Binding a helical surface of an Mrr domain protein

The site on this target, a type IV restriction endonuclease Mrr domain-containing protein from Streptomycetaceae, poses a problem of mixed chemistry. Leucine and valine side chains lie among asparagines, arginines and exposed backbone, so a binder must cover nonpolar surface without stranding the polar groups beside it. All structures and binding effects described here are computed from models of the complex, and none is measured.

Target sequence: MKAGRRTLAEVDAMSGTEFEELVAALCRRDGCAEIRRVGGSGDNGADVRGRLPDGRTMVIQCKRYAPSRAIASHEVRDLRGAQAHFDADVAIFVTTTRFSRQAEDFAVNNGILAIHRNHLGLWNNGARLESLISVNGAGQGDAKHLRRWKRAYGKRGET

Starting minibinder, 85 residues: MSKESISKEELIEILRKKGASEDIIERFKKSDDDPSEVLLPIELMELLQKVIEELEKRGYKAEPEAAKPMRGDKNFIFMLRISKR

In silico complex, binder last:
Amino acid sequence: MKAGRRTLAEVDAMSGTEFEELVAALCRRDGCAEIRRVGGSGDNGADVRGRLPDGRTMVIQCKRYAPSRAIASHEVRDLRGAQAHFDADVAIFVTTTRFSRQAEDFAVNNGILAIHRNHLGLWNNGARLESLISVNGAGQGDAKHLRRWKRAYGKRGET
Amino acid sequence: MSKESISKEELIEILRKKGASEDIIERFKKSDDDPSEVLLPIELMELLQKVIEELEKRGYKAEPEAAKPMRGDKNFIFMLRISKR
Repeated sequence: MKAGRRTLAEVDAMSGTEFEELVAALCRRDGCAEIRRVGGSGDNGADVRGRLPDGRTMVIQCKRYAPSRAIASHEVRDLRGAQAHFDADVAIFVTTTRFSRQAEDFAVNNGILAIHRNHLGLWNNGARLESLISVNGAGQGDAKHLRRWKRAYGKRGET
Repeated sequence: MSKESISKEELIEILRKKGASEDIIERFKKSDDDPSEVLLPIELMELLQKVIEELEKRGYKAEPEAAKPMRGDKNFIFMLRISKR
């Protein structure tokens, strides 16, 4: 079978436009509909729009940064603004790096899906978007993220 | 979904071939985990693509899935479901 997936190293070498196209393709693979890139001008604060398989509308911001550069909280706030502008049910922030603590806190507290590098790697390698929603923000690999994970999800009765 | 077929020994061979540390290998040797549904630590993310490619080359279907941390599973961040095609 011919695999269409790129290595994370290959993703790191993409242009911003190529990365947006990868994200759109992953959404389509997972059954999202009406996927389109939001104009090249970027004035709207989101890069991709579409509809989840359950019918909810979504807007997606994509940032391909070097591993040393974290997503700042204001970037996630900008996506919240785009979500309101488009009246989208769901906002998703996808990056090749990590979220700062403030950015992760804002995303999780506001129901914004934060797809960091490790989750992007899973998604790119076949994990479905819905599995990432269920664990939002977890797994960036430090103790504070683990505590946030337990606080957000530890009382759902799952073992 | 395809039938389970990978042995623990074959999975360990693949992990070692692709550069997994001996600490990780020893943990899998000692576990009773079903090798067809493996929880993998964050340290293996750099190897994930290579492991999946090797599994596919050997005729397996490998499907990663995000996983919730469980009590005692401090660094696990994903499951890899492995079946024979």

At the outset, the binder's third helix lies against target Asn118, Leu122 and Asn125, while its second strand and the following loop reach toward target Val135. Each candidate is built on the baseline, the best design so far, and compared with it.

Candidate 1. D73L replaces a loop aspartate that has no steady contact with the target. Predicted binding holds level with the baseline. The pose shifts, but the leucine only grazes target Leu146, probably burying too little surface to matter. The mutation is not kept.

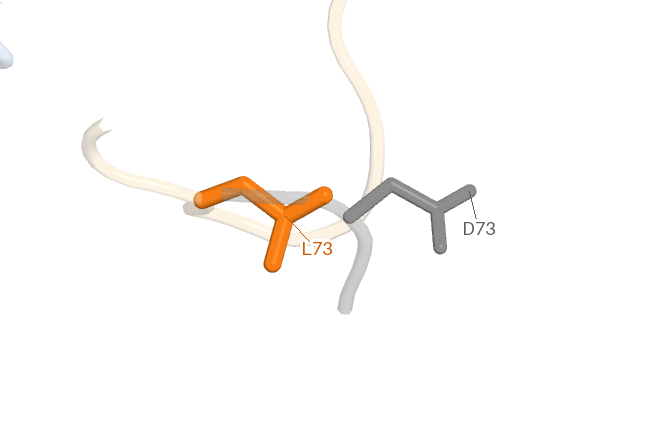
D73L, with the old binder laid onto the new pose and no target residue near enough to draw; close-ups show old side chains in gray, new ones in orange and target residues in blue. The close-ups each come from a single predicted structure, whose polar contacts are dashed; the discussion ignores those that don't recur across predictions.

Candidate 2. M45R, K68M and F78L alter a helix methionine lying on target Asn118, Gly121 and Leu122, a loop lysine on Val135, and a strand phenylalanine on Leu122. When they are applied, modelled binding weakens sharply. No reliable pose emerges, and the set is dropped. Adding charge and removing an aromatic ring beside target Leu122 could both be costly, but the effects cannot be separated.

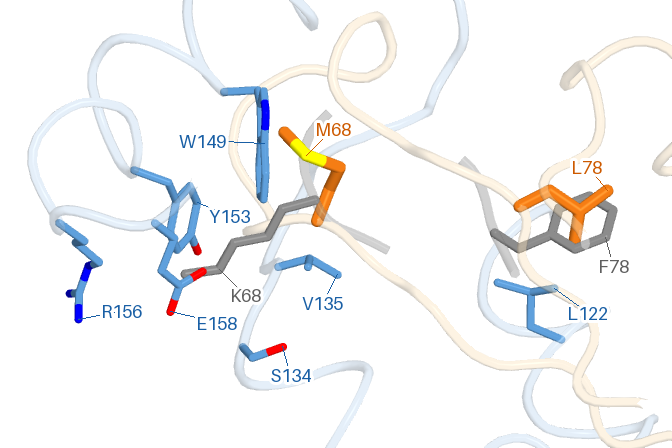
K68M and F78L laid onto the earlier pose, near target Leu122, Val135 and Trp149.

Candidate 3. P64Y replaces the second-strand proline that rests on target Asn125, Gly126 and Ala127. If it is introduced, binding is expected to be far weaker. The model finds no convincing placement, so the proline stays. A compact, rigid ring may suit this close approach to the target backbone, where tyrosine would need much more room.

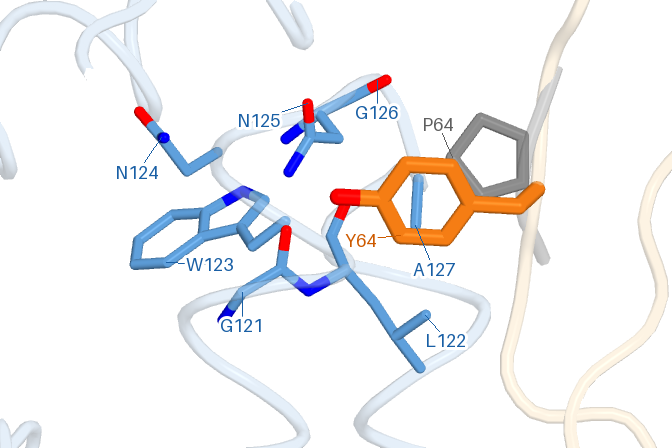
P64Y laid onto the earlier pose, beside target Asn125, Gly126 and Ala127.

Candidate 4. I42M exchanges a third-helix isoleucine that packs against target Asn118. Predicted binding holds steady. The pose moves and methionine merely brushes Asn118, suggesting that this contact tolerates some loosening. The baseline is unchanged.

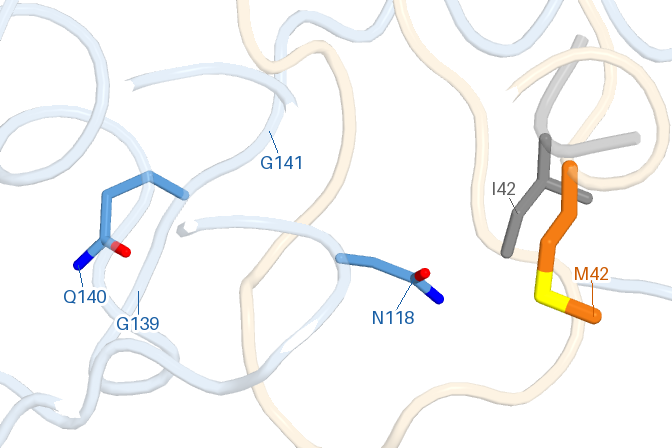
I42M with target Asn118, Gly139, Gln140 and Gly141.

Candidate 5. P64S, A66V and F78I change the proline on target Asn125 through Ala127, a loop alanine on Ser131, Leu132 and Val135, and the phenylalanine on Leu122. When they are applied, predicted binding falls steeply. The complex has no dependable pose, and none is kept. Loss of either ring is a plausible cause, though no mutation is isolated.

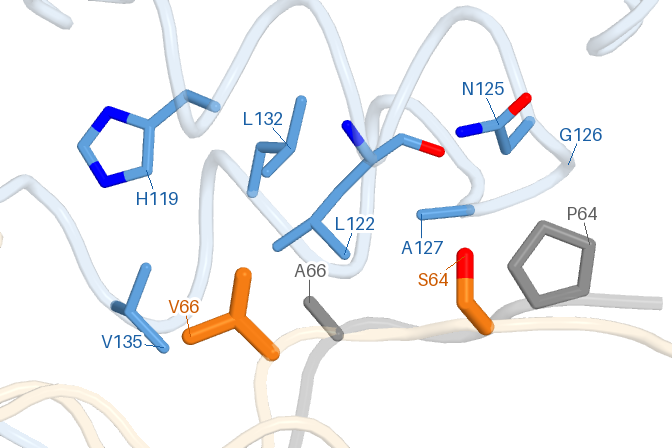
A66V and P64S with target Asn125, Ala127, Leu132 and Val135.

Candidate 6. E56F removes the third-helix glutamate that forms a salt bridge with target Arg5. If it is introduced, modelled binding stays about the same. Phenylalanine scarcely reaches target Met1, but in the shifted pose the backbone of binder Leu39 hydrogen-bonds to target Tyr153, and binder Phe76 meets target His116. These gains may offset the lost bridge. Glu56 is retained.

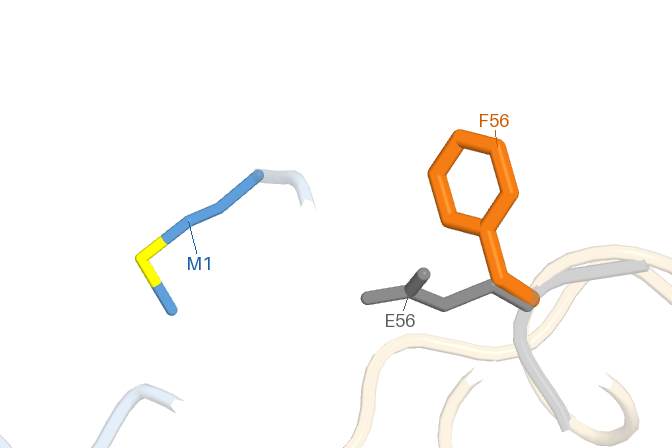
E56F near target Met1, with the old binder laid onto the new pose.

Candidate 7. Q49S, K50L and I77M replace a third-helix glutamine lying on target Arg5, along with a neighboring lysine and a third-strand isoleucine that both lack steady contacts. Predicted binding improves, and all three enter the baseline. Ser49 packs against target Arg5 and Thr7 and hydrogen-bonds to Asn125 and the backbone of Arg6. Leu50 covers target Thr7, while Met77 just reaches Trp149. In the adjusted pose, binder Glu46 lies on target Leu8 and pairs with Arg117. A short hydroxyl side chain may let the helix settle closer, but the credit belongs to the set.

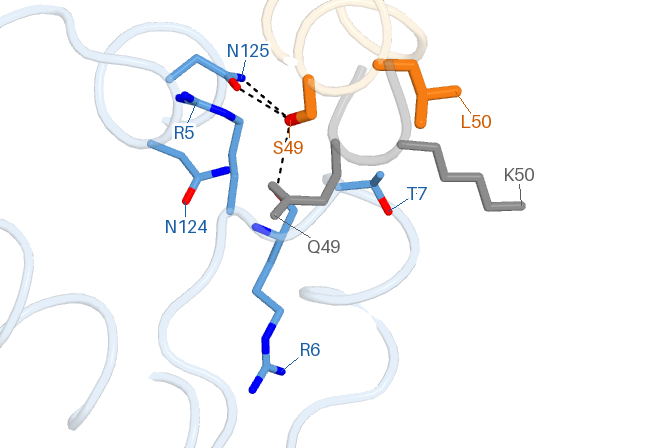
Q49S and K50L with target Arg5, Arg6, Thr7 and Asn125.

Candidate 8. E56W replaces the glutamate still paired with target Arg5. When it is applied, binding is expected to weaken. Tryptophan finds no lasting contact, and the pose shifts. Binder Pro64 and Phe76 gain packing, but Glu46 loses target Leu8 and Arg117, and Ser49 loses its bond to the Arg6 backbone. Since phenylalanine was tolerated earlier, these wider losses may matter more than the missing bridge at position 56. The mutation is discarded.

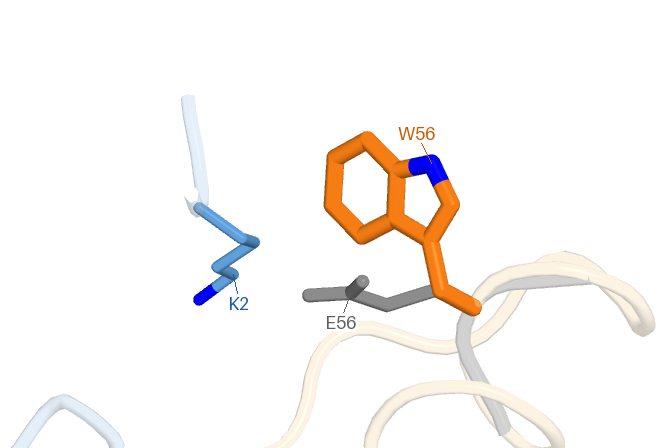
E56W near target Lys2, with the old binder laid onto the new pose.

Candidate 9. E65Q neutralizes a second-strand glutamate that only skims target Leu122. If it is introduced, predicted binding becomes much weaker. Glutamine skims the same residue, and in the altered pose binder Phe76 gains target Asn118. The contacts do not explain the loss, and Glu65 stays.

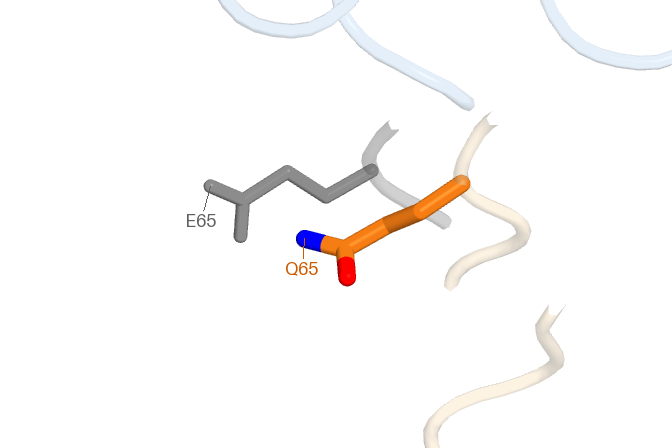
E65Q, with no target residue close enough to draw.

Candidate 10. L50V shortens the helix leucine that covers target Thr7. Modelled binding deteriorates against the baseline. Valine makes no steady contact, and the pose shifts, bringing binder Pro64 onto target Ala127 and binder Phe76 onto target Leu122. Leucine probably supplies the reach needed to meet the threonine, and it is retained.

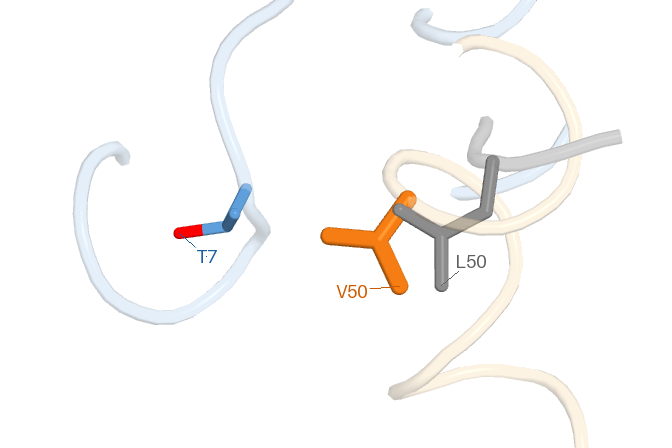
L50V beside target Thr7.

Candidate 11. M45L, S49Y and P64D alter the methionine on target Asn118, Gly121 and Leu122, the serine bonded to Arg6 and Asn125, and the proline on Asn125 and Gly126. When they are applied, predicted binding drops greatly. No trustworthy pose is found, and the set is rejected. Tyrosine may crowd the serine's niche, and aspartate may sit poorly near backbone carbonyls, but neither is tested alone.

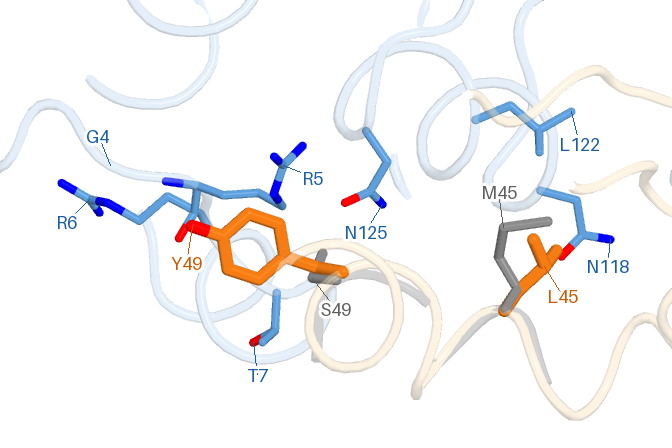
S49Y and M45L laid onto the earlier pose, with target Arg5, Thr7, Asn118, Leu122 and Asn125.

Candidate 12. E43V, E56K and F76L change a helix glutamate grazing target Trp149, the glutamate paired with Arg5, and a loop phenylalanine on Gln140, Gly141 and His145. If they are introduced, binding is expected to weaken markedly. Val43 loses touch, Lys56 puts positive charge near target Arg5, and Leu76 moves onto target Trp149. Despite new contacts elsewhere in the shifted pose, binder Met45 leaves target Asn118 and binder Ser49 stops packing on target Arg5. Repulsion and the lost aromatic ring may both contribute. None is kept.

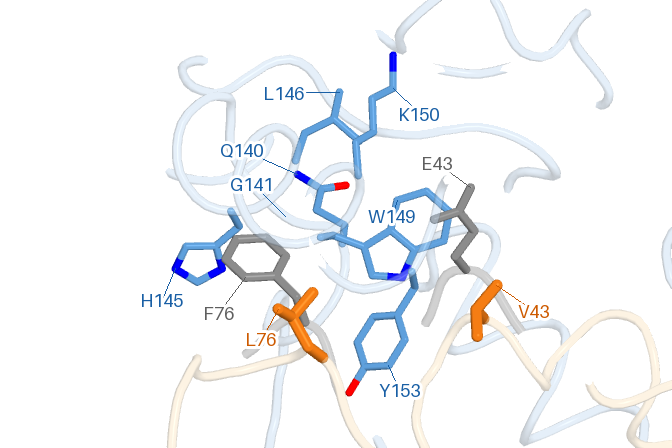
F76L and E43V with target Gln140, Gly141, His145 and Trp149.

Candidate 13. E46D, S49A and P64S replace the helix glutamate on target Leu8 and Arg117, the serine bonded to Arg6 and Asn125, and the proline on Asn125 and Gly126. Predicted binding deteriorates severely. In the new pose, Asp46 hardly reaches its partners, and Ala49 keeps its packing but has no hydroxyl for bonding. Ser64 gains hydrogen bonds to the backbone of target Leu122, Asn125 and Ala127, which apparently cannot compensate. The baseline stands.

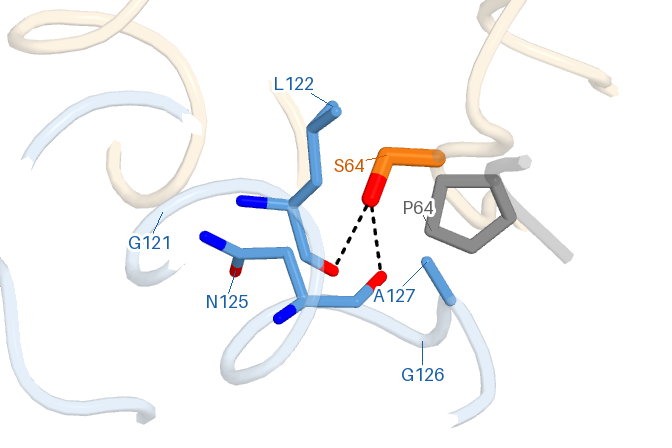
P64S with target Leu122, Asn125, Gly126 and Ala127.

Candidate 14. E46D alone shortens the glutamate that lies on target Leu8 and pairs with Arg117. When it is applied, modelled binding weakens drastically. Aspartate holds neither partner. The binder shifts toward target Arg148 and Trp149, while its Ser49 stops packing on target Arg5 and its Ala66 leaves target Val135. Charge is conserved, so the missing methylene probably denies the carboxylate its reach. This mutation could by itself account for the preceding result, and Glu46 stays.

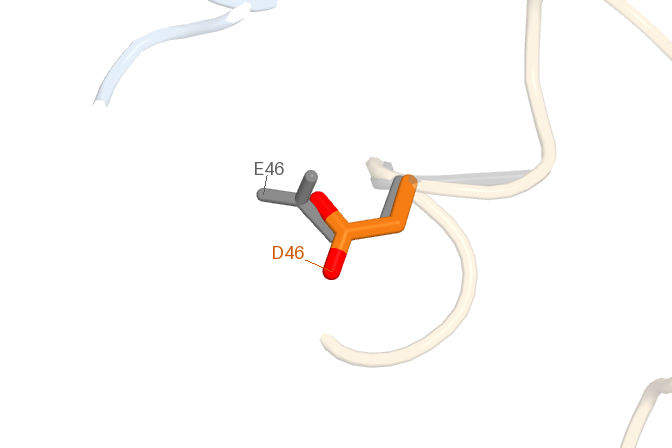
E46D, with the old binder laid onto the new pose and no target residue within drawing range.

Candidate 15. R27Q replaces a second-helix arginine with no steady target contact. If it is introduced, predicted binding improves, and the mutation joins the baseline. Gln27 packs against target Trp149 and Lys150. As the pose changes, binder Asp23 pairs with target Lys150, and binder Ile24 and Phe28 meet target Leu146 and Trp149, respectively. Removing a positive charge may ease the approach to this lysine-bearing helix.

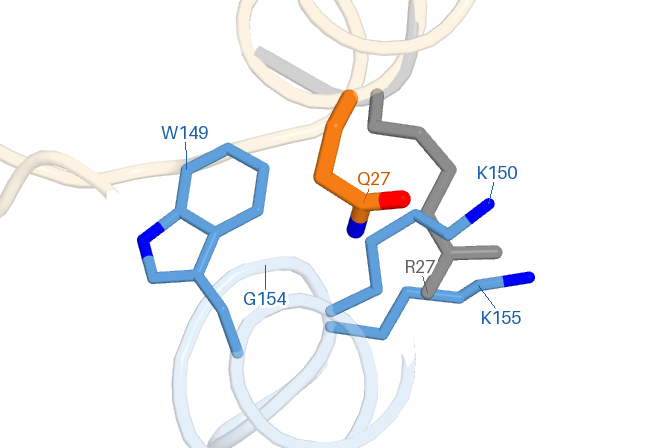
R27Q near target Trp149 and Lys150, with the old binder laid onto the new pose.

Candidate 16. M45A trims the methionine lying on target Asn118, Gly121 and Leu122. Predicted binding improves over the baseline, and the alanine is carried forward. It packs only on Asn118, but binder Ile42 and Leu48 now close on target Leu122. The recent contacts of binder Asp23 and Ile24 are lost, as is that of Gln27 with target Trp149. Less bulk probably lets the third helix seat better, which is consistent with the poor results of the mixed candidates carrying arginine or leucine here.

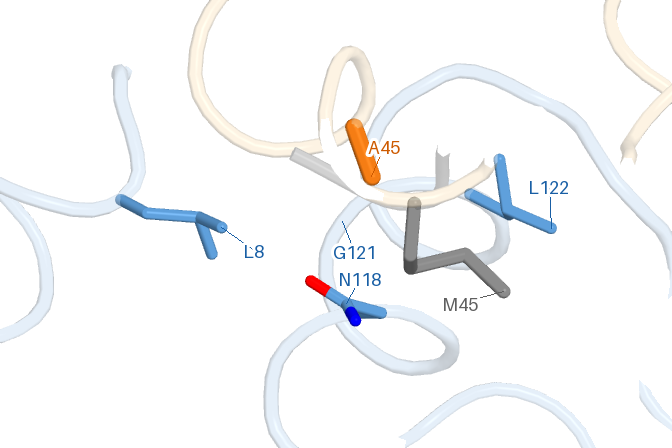
M45A with target Leu8, Asn118, Gly121 and Leu122.

Candidate 17. A66V enlarges a loop alanine now in only light contact with target Leu122, Ala127, Ser131, Leu132 and Val135. When it is applied, modelled binding persists about unchanged. Valine packs on Ser131, Leu132 and Val135, and binder Pro64 gains target Leu122. The site appears to accept the extra bulk without rewarding it, so Ala66 remains.

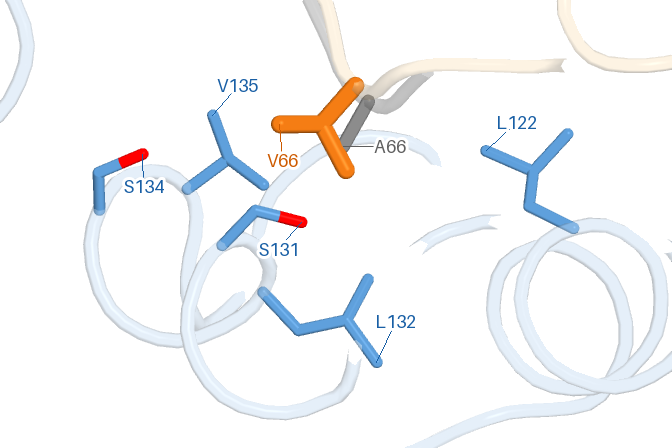
A66V with target Ser131, Leu132 and Val135.

Candidate 18. R71H exchanges a loop arginine that brushes target Lys150. If it is introduced, binding is expected to stay about the same. Histidine makes equally faint contact, suggesting a peripheral position, and the mutation is not adopted.

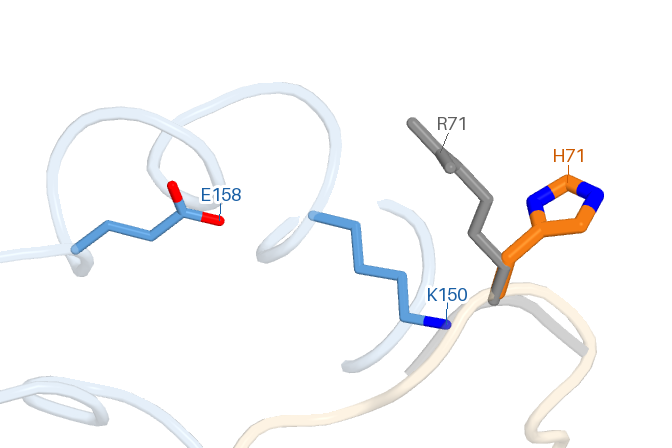
R71H near target Lys150 and Glu158.

The best design overall is candidate 16, which carries R27Q, M45A, Q49S, K50L and I77M. Its interface is modelled with confidence, and its predicted binding is far better than that of the starting design.

Final sequence: MSKESISKEELIEILRKKGASEDIIEQFKKSDDDPSEVLLPIELAELLSLVIEELEKRGYKAEPEAAKPMRGDKNFMFMLRISKR

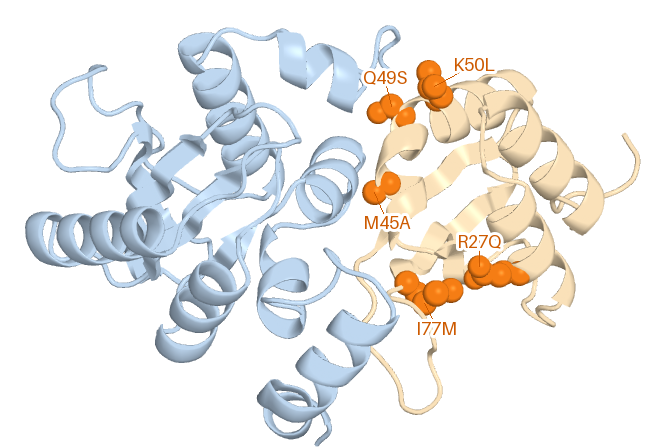
The final complex, with the target in pale blue, the binder in pale orange and side chains that differ from the start as orange spheres.

The predictions favor a binder whose third helix fits closely and carries side chains of the proper length. Position 46 calls for glutamate, long enough to cross target Leu8 and pair with Arg117. Position 50 favors leucine against target Thr7. Serine at 49, though never tested alone, bonds to target Asn125 and the Arg6 backbone. Alanine at 45 appears to leave room for binder Ile42 and Leu48 to join Phe78 around target Leu122.

Beyond that helix, the models favor keeping binder Pro64 against target Asn125 and Gly126, and Glu65 for reasons that remain unclear. Binder Pro69 and Phe76 supply nonpolar rings against target Leu146 and Trp149, and neutral glutamine is preferred to arginine at 27. The predictions argue against shortening positions 46 or 50, replacing Pro64, or placing tryptophan at 56. Less certainly, because the evidence comes from combined mutations, they also disfavor bulk at 49, positive charge near target Arg5, and loss of the aromatic rings at 76 and 78.